Interviewer: An arginine projects from a helix at this site on the Enterobacterales arginine repressor, near an exposed strand. The binder is a nanobody.

Target sequence: MEVKGDFFVLLYSKEQNGYITDTMSGMMEKNAGAFIRGRSSDYMVIAIADTRESLEEKKQKLISLRDKNSL

Starting binder: EVQLVESGGGVVQPGGSLRLSCVASRITVRYSEMAWYRQTPGNQRDWLATIYKDGGTNYADSVKGRFTVSRDNAKNTVYLQMNSLRPEDTALYYCRDDGGSYWGQGTLVTVSS

A model of the two together, with the target as the first chain:
């Protein structure tokens, strides 16, 4: 069965201390590349959703909370 | 160090238009998730718009239909086209690389009759 449309993923980078979005397929390709090179991914999956709009809201909340706590 | 330099702010009448620019250094806009924010005194920064690596865009409801985010990868620059400006759009406008922690200095937009 072929997956129709992509799911989106919200990722956090510990190294960059920042958030990015990607497609599920894009994340899986990057993870496979890291595995082949004997490395762990720097990115942690925070959330998965059907739309980027939903993930953007979550991303913005997390950025806001981090900025407050960093003072 | 990553540097983000916003420009294009100024004084404009209600209903007017402005185009903001954000020139980036030490990051590559094409591979980045870039966003625009604005801030009024005493408030947190409000998210306005994001342009993703694949060129897709997303907007806050307050600006959807009036503002357009875009980029020029050859110039490593992100733009915010602001149309139908209102006094409530008066703020300090920032660009940011959401994949990291860096902010620009901001550019002031004043919408005043």
């Amino acid at each position: 069965m072929e997956v129709k449309g992509d799911f989106f993923v919200l990722l956090y980078s510990k190294e960059q201390n920042g958030y990015i979005t990607d497609t599920m397929s894009g994340m899986m390709e990057k993870n496979a590349g890291a595995f082949i090179r004997g490395r762990s991914s720097d990115y942690m999956v925070i959330a998965i959703a059907d739309t980027r709009e939903s993930l953007e809201e979550k991303k913005q909340k997390l950025i806001s909370l981090r900025d407050k706590n960093s003072l | 160090e990553v540097q983000l330099v916003e420009s294009g702010g100024g004084v404009v009448q209600p209903g007017g238009s402005l185009r903001l620019s954000c020139v980036a250094s030490r990051i590559t806009v094409r591979y980045s998730e870039m966003a625009w924010y604005r801030q009024t005194p005493g408030n947190q920064r409000d998210w306005l718009a994001t342009i993703y690596k694949d060129g897709g865009t997303n907007y806050a409801d307050s600006v959807k239909g009036r503002f357009t985010v875009s980029r020029d990868n050859a110039k490593n620059t992100v733009y915010l086209q602001m149309n139908s400006l209102r006094p409530e759009d008066t703020a300090l406008y920032y660009c940011r690389d959401d994949g990291g922690s860096y902010w620009g200095q901001g550019t002031l937009v004043t919408v005043s009759s």

How do they meet?

Designer: Every structure and outcome here comes from computation, with nothing measured. Numbering runs sequentially along each chain, without an antibody scheme. That arginine, target Arg52, forms a salt bridge with binder Asp54. Along the helix, binder Trp47, Thr50 and Tyr52 hydrogen-bond to target Glu56, and binder Tyr37 to target Gln60. The binder's CDR3 loop lies against the strand.

Interviewer: The first trial is E33F/D98Y. Binder Glu33, in CDR1, hydrogen-bonds to target Thr21. Binder Asp98, in CDR3, pairs backbones with target Tyr19. Both form salt bridges with target Lys59. Verdict?

Designer: Strongly detrimental in the prediction, so the start remains the parent, our running best. No reliable pose emerges. Replacing both acids with aromatic rings probably leaves target Lys59 without a charge partner.

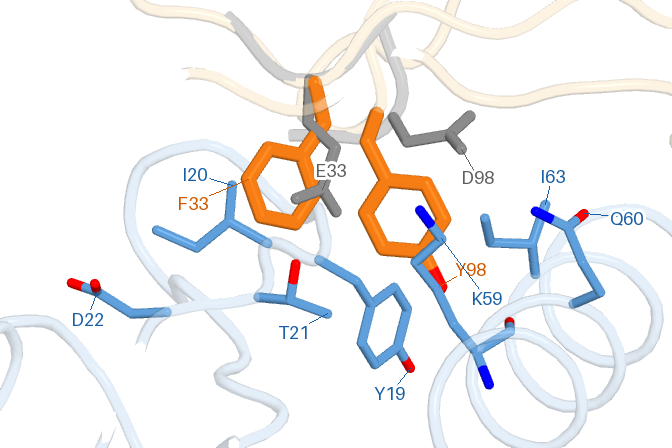
E33F/D98Y laid onto the parent's pose near target Tyr19, Thr21 and Lys59, with old side chains gray, new ones orange and target residues blue. These views use one predicted model apiece and draw its polar contacts as dashes; the discussion ignores those that don't recur across predictions.

Interviewer: In N58V/G100T, CDR2's Asn58 rests against target Glu53, while CDR3's Gly100 grazes target Gln16, Asn17 and Gly18. What happens to the bound state?

Designer: It is predicted to be stabilised, and both edits enter the parent. Binder Val58 lies against target Arg52, Glu53 and Glu56, although binder Trp47 loses its hydrogen bond. Binder Thr100 remains peripheral. Valine plausibly suits the carbon stems of those charged side chains, but neither edit is isolated.

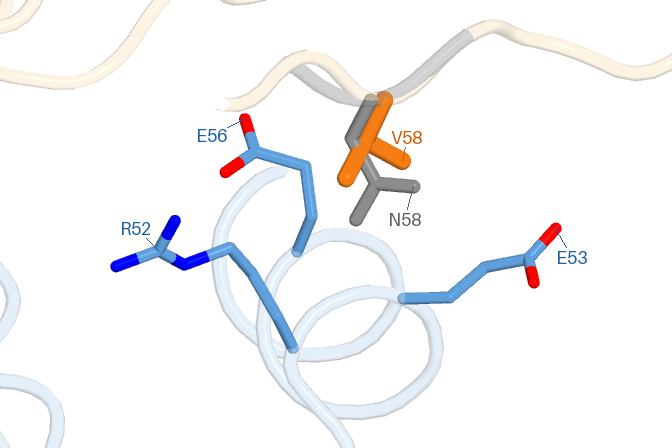
N58V beside target Arg52, Glu53 and Glu56.

Interviewer: E33K/G99L changes the acid facing target Lys59 and the CDR3 glycine whose backbone bonds to target Tyr19. Would binding be better or worse?

Designer: Far worse, as modelled, with no dependable pose. Lysine may repel target Lys59, and leucine may crowd the strand.

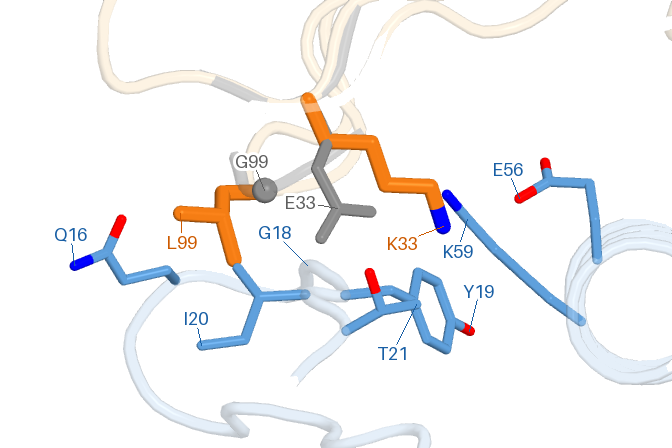
E33K/G99L laid onto the parent's pose near target Tyr19, Thr21 and Lys59.

Interviewer: D54E/G99V lengthens the CDR2 acid paired with target Arg52 and replaces that same glycine. Your verdict?

Designer: Predicted to be very detrimental. Binder Glu54 keeps the salt bridge, and Val99 contacts target Ile20. However, hydrogen bonds from binder Asp98 to target Tyr19 and binder Ser101 to target Asn17 vanish, along with the glycine's own. The added side chain seems to push CDR3 off the strand.

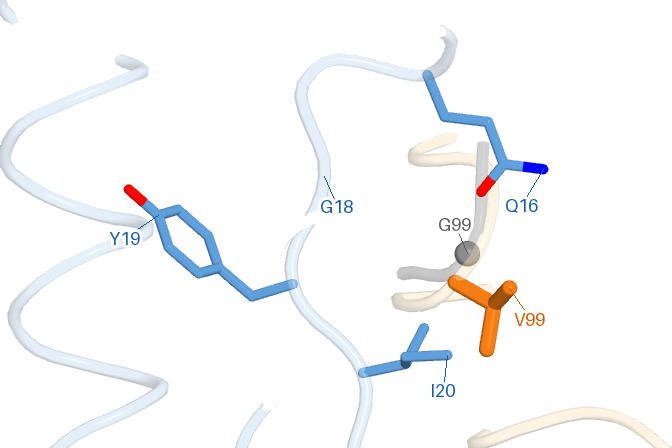
G99V beside target Gly18, Tyr19 and Ile20.

Interviewer: D54Y/Y59V replaces that acid at target Arg52 and binder Tyr59, which brushes target Glu53. How does the bound state respond?

Designer: The prediction has it destabilised. Binder Tyr54 lies against target Arg52 and hydrogen-bonds to it, while binder Val59 makes no lasting contact. A neutral partner may serve the arginine less well than an acid, though Y59V could contribute.

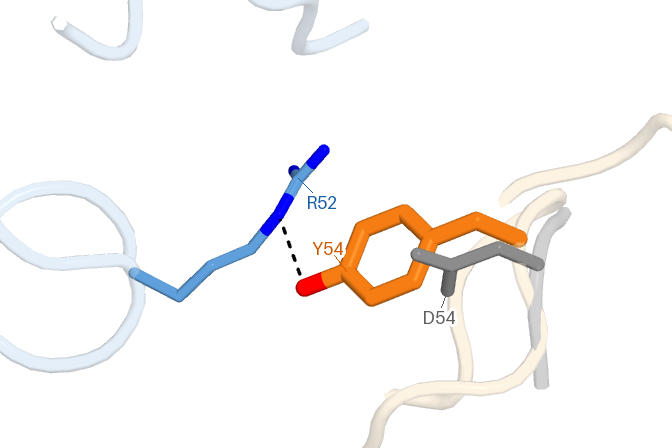
D54Y beside target Arg52.

Interviewer: In T50A/D98I, CDR2's Thr50 hydrogen-bonds to target Glu56, and binder Asp98 engages target Tyr19 and Lys59. Better or worse?

Designer: Much worse, by computation, and the binder cannot be placed with confidence. Alanine lacks the bonding hydroxyl, and isoleucine branches close to a backbone that pairs with the strand. Either could matter.

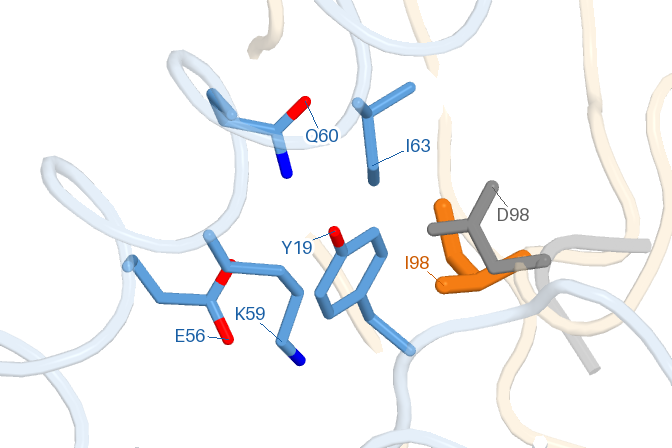
D98I with target Tyr19, Glu56, Lys59 and Ile63.

Interviewer: G56D/D98L changes CDR2's Gly56, which skims target Arg52, and again binder Asp98, which pairs with target Lys59 but also sits near the like charge of target Glu56. Verdict?

Designer: Beneficial in the prediction, and both edits are carried forward. Binder Asp56 adds a salt bridge to target Arg52. Binder Leu98 gives up the bridge to Lys59 but keeps the backbone bond to target Tyr19. Elsewhere, binder Arg96 pairs with target Asp67, while binder Glu33 packs less against target Thr21 and nears Glu56. The new charge pairs may explain the gain, as may removing an acid from position 98.

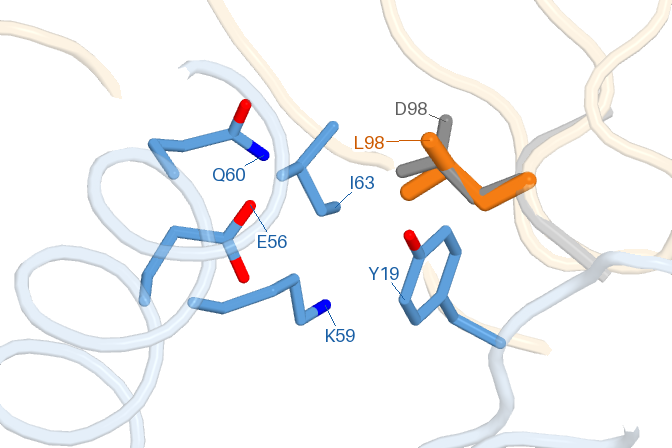
D98L with target Tyr19, Glu56, Lys59 and Ile63.

Interviewer: Consider E33F/Y52I. Binder Glu33 holds target Thr21 and Lys59, while CDR2's Tyr52 lies against target Thr21 and Arg52 and bonds to Glu56. What is the impact on the bound state?

Designer: It is greatly destabilised in the model. The binder adopts another pose, with its Phe33 on target Val45 and its Ile52 on target Ile48. Losing the polar groups probably removes what specifies the original site.

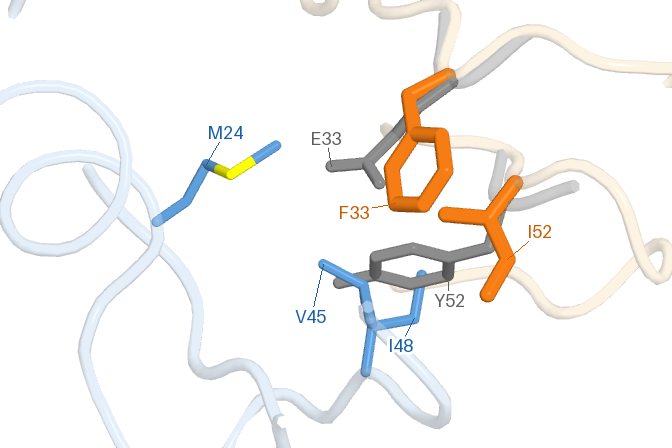
E33F/Y52I, with the parent laid onto the new pose, near target Met24, Val45 and Ile48.

Interviewer: In K53S/D56S, CDR2's Lys53 leans on target Ile20, and binder Asp56 pairs with target Arg52. Would serines bind better or worse?

Designer: Far worse is the prediction, without a trustworthy pose. Serine is short and uncharged, so it presumably supplies neither the packing nor the salt bridge.

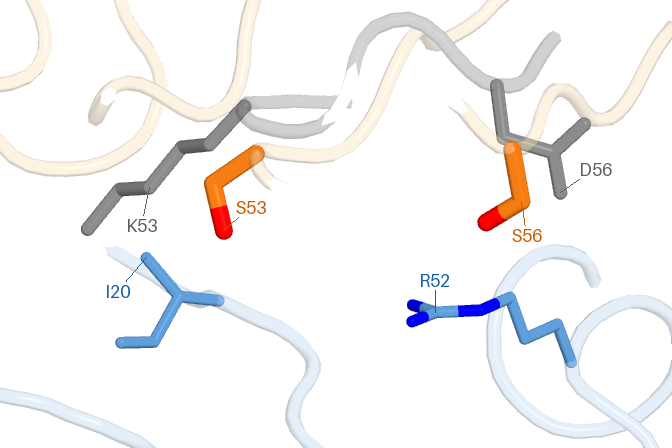
K53S/D56S with target Ile20 and Arg52.

Interviewer: E33A/K53R trims the acid holding target Thr21 and Lys59 and swaps the lysine on target Ile20. What's the verdict?

Designer: Heavily detrimental, as computed, with no convincing placement. Arginine preserves the charge, so I suspect the missing carboxylate, but the pair cannot establish that.

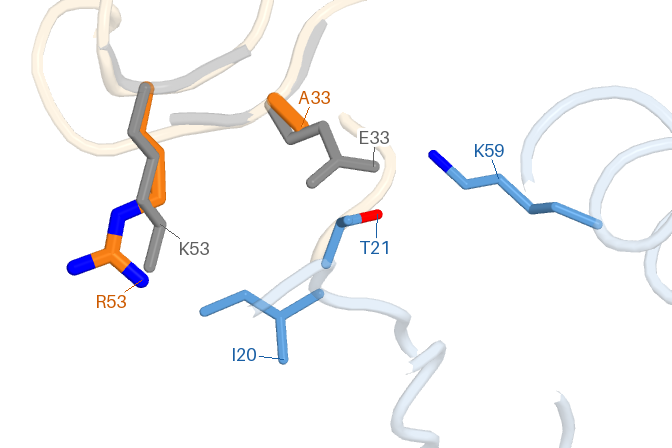
E33A/K53R laid onto the parent's pose near target Ile20, Thr21 and Lys59.

Interviewer: E33D/R96K keeps the charges facing target Lys59 and Asp67, respectively. How would you characterise the bound state?

Designer: Severely destabilised in the prediction, and the pose is uncertain. Both replacements are shorter, which suggests that reach and geometry matter as well as charge at one or both positions.

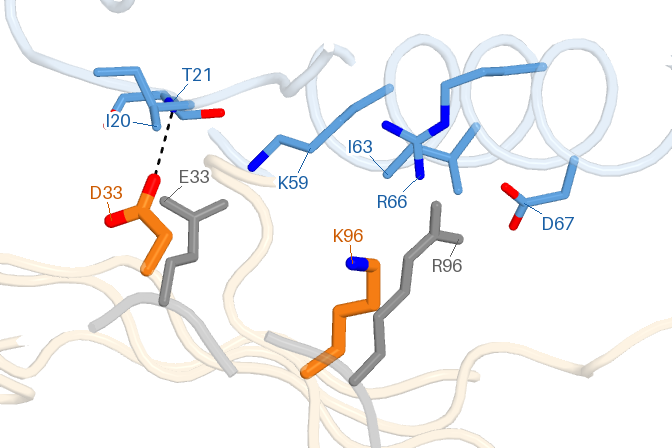
E33D/R96K with target Thr21, Lys59 and Asp67.

Interviewer: K53W/T100Y puts aromatics where the binder rests on target Ile20 and grazes target Gln16 through Gly18. Would that help or hurt?

Designer: It is expected to hurt binding greatly. Binder Trp53 only skims target Thr21, Asp22 and Arg52, and binder Tyr100 finds no steady partner. Binder Leu98 and Ser101 lose their strand bonds, and binder Arg96 approaches the like charge of target Arg66. The bulk may unseat CDR3.

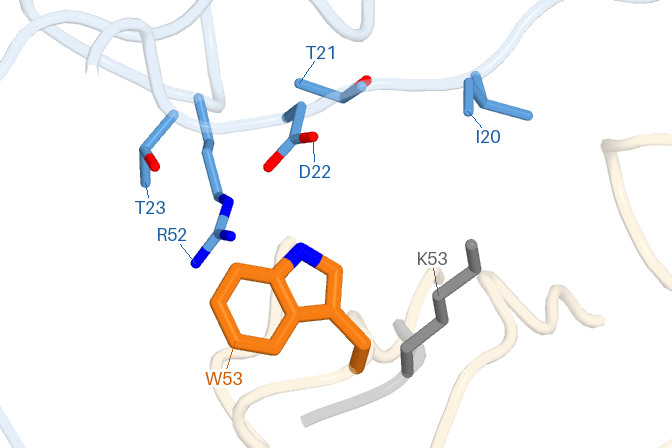
K53W with target Ile20, Thr21, Asp22 and Arg52.

Interviewer: T50R/Y52A replaces binder Thr50 and Tyr52, both hydrogen-bonded to target Glu56. Verdict?

Designer: Highly detrimental, as predicted, with no reliable arrangement of the chains. Arginine could complement a glutamate, but may be too long here, while alanine removes both the ring and its hydroxyl.

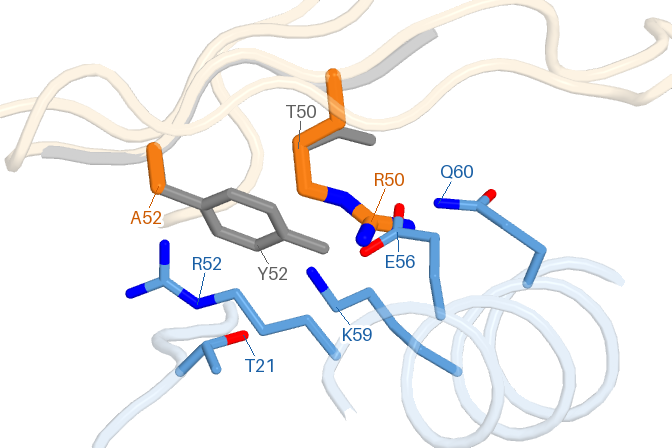
T50R/Y52A laid onto the parent's pose near target Thr21, Arg52 and Glu56.

Interviewer: K53D/T100G reverses the charge beside target Ile20 and restores glycine where threonine brushes target Gln16 through Gly18. And the bound state?

Designer: Sharply destabilised, computationally. Binder Asp53 has no stable contact, and binder Gly100 just reaches target Arg66, which binder Arg96 also nears. Binder Glu33 loses a hydrogen bond to target Thr21, and binder Leu98 its bond to target Tyr19. Since the starting design holds its pose with glycine there, K53D is the likelier cause.

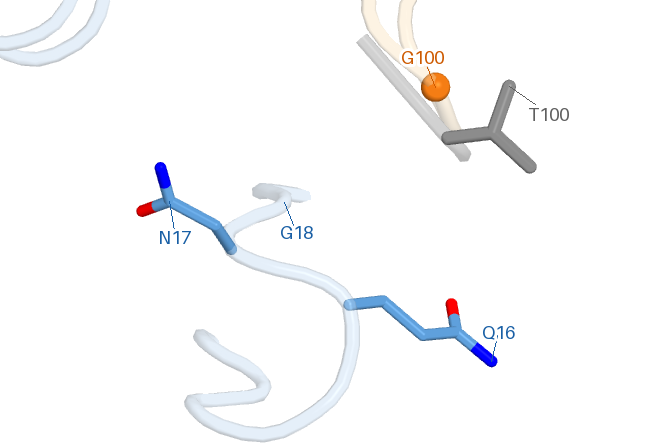
T100G beside target Gln16, Asn17 and Gly18.

Interviewer: Y52R/G99S changes the tyrosine contacting target Thr21, Arg52 and Glu56, and the glycine paired with target Tyr19. Better or worse?

Designer: Predicted binding is much worse, and no pose is credible. The new arginine may repel the target's, and even serine may be too large against the strand.

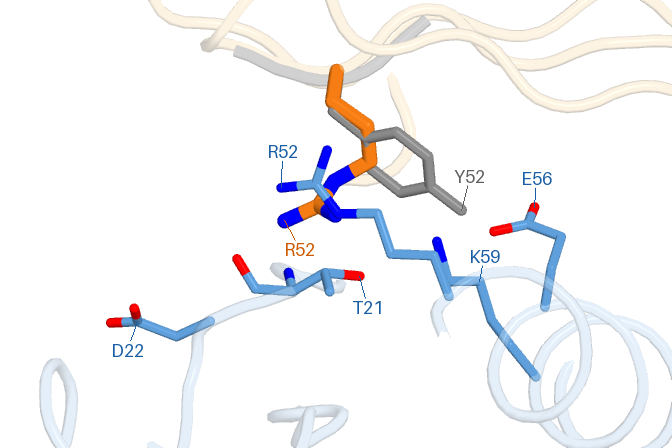
Y52R laid onto the parent's pose near target Thr21, Arg52 and Glu56.

Interviewer: E33Y/T50H puts rings in place of the acid holding target Thr21 and Lys59 and the threonine bonded to target Glu56. Your verdict?

Designer: Strongly detrimental in the model, leaving the placement unresolved. Both rings can form hydrogen bonds, but probably not with the original geometry, and tyrosine lacks the negative charge.

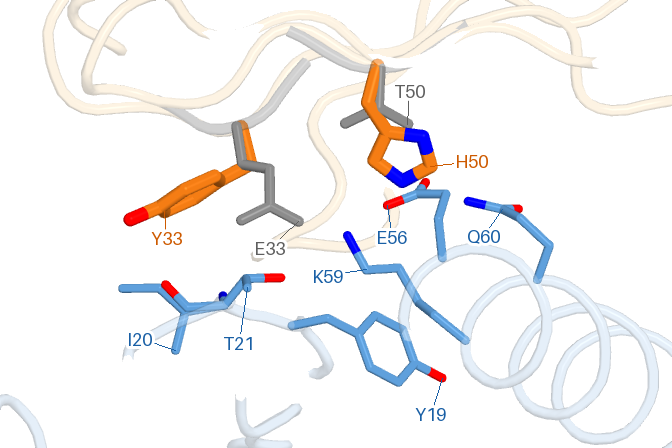
E33Y/T50H laid onto the parent's pose near target Thr21, Glu56 and Lys59.

Interviewer: Y52V/G99M replaces the tyrosine bonded to target Glu56 and the glycine bonded to target Tyr19. How does the bound state fare?

Designer: It is predicted to be greatly destabilised. Binder Val52 hardly reaches the target. Binder Met99 contacts target Gln16, Gly18 and Ile20, and binder Leu98 meets target Ile63, but CDR3's strand bonds disappear, as does binder Tyr37's packing against target Gln60. The new contacts apparently cannot repay those losses.

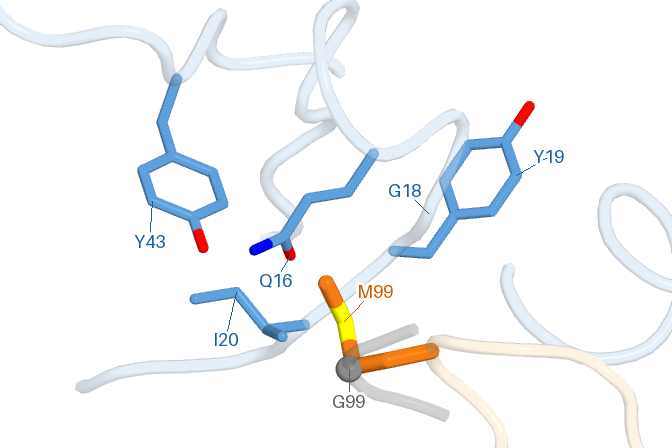
G99M beside target Gln16, Gly18, Tyr19 and Ile20.

Interviewer: Which design comes out best overall?

Designer: The one carrying G56D/N58V/D98L/G100T. It is predicted to bind far better than the start, with a confidently modelled interface.

Its sequence: EVQLVESGGGVVQPGGSLRLSCVASRITVRYSEMAWYRQTPGNQRDWLATIYKDGDTVYADSVKGRFTVSRDNAKNTVYLQMNSLRPEDTALYYCRDLGTSYWGQGTLVTVSS

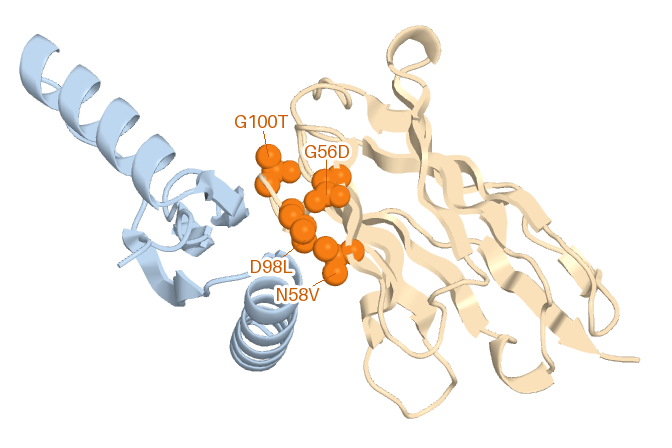
The final complex, with the target pale blue, the binder pale orange and side chains that differ from the start as orange spheres.

Interviewer: What does this target want from a binder?

Designer: Along the helix, the predictions favor binder acids at 54 and 56 around target Arg52, with binder Val58 packing alongside. They favor the hydroxyls of binder Thr50 and Tyr52 for target Glu56, framework Tyr37 and Trp47 against target Gln60, and binder Arg96 opposite target Asp67.

At the strand, they favor binder Glu33 linking target Thr21 to Lys59, and binder Lys53 on target Ile20. CDR3 should lie close enough for its backbone at 98 and 99 to pair with target Tyr19, and for its Ser101 to reach target Asn17. Leucine at 98 and glycine at 99 allow that.

Every trial replacing binder Glu33, Thr50, Tyr52, Lys53 or Gly99 is predicted to bind far worse, although paired edits leave individual blame uncertain. The predictions favor keeping those residues, and avoiding bulk that gains side-chain contact at the cost of the strand's hydrogen bonds.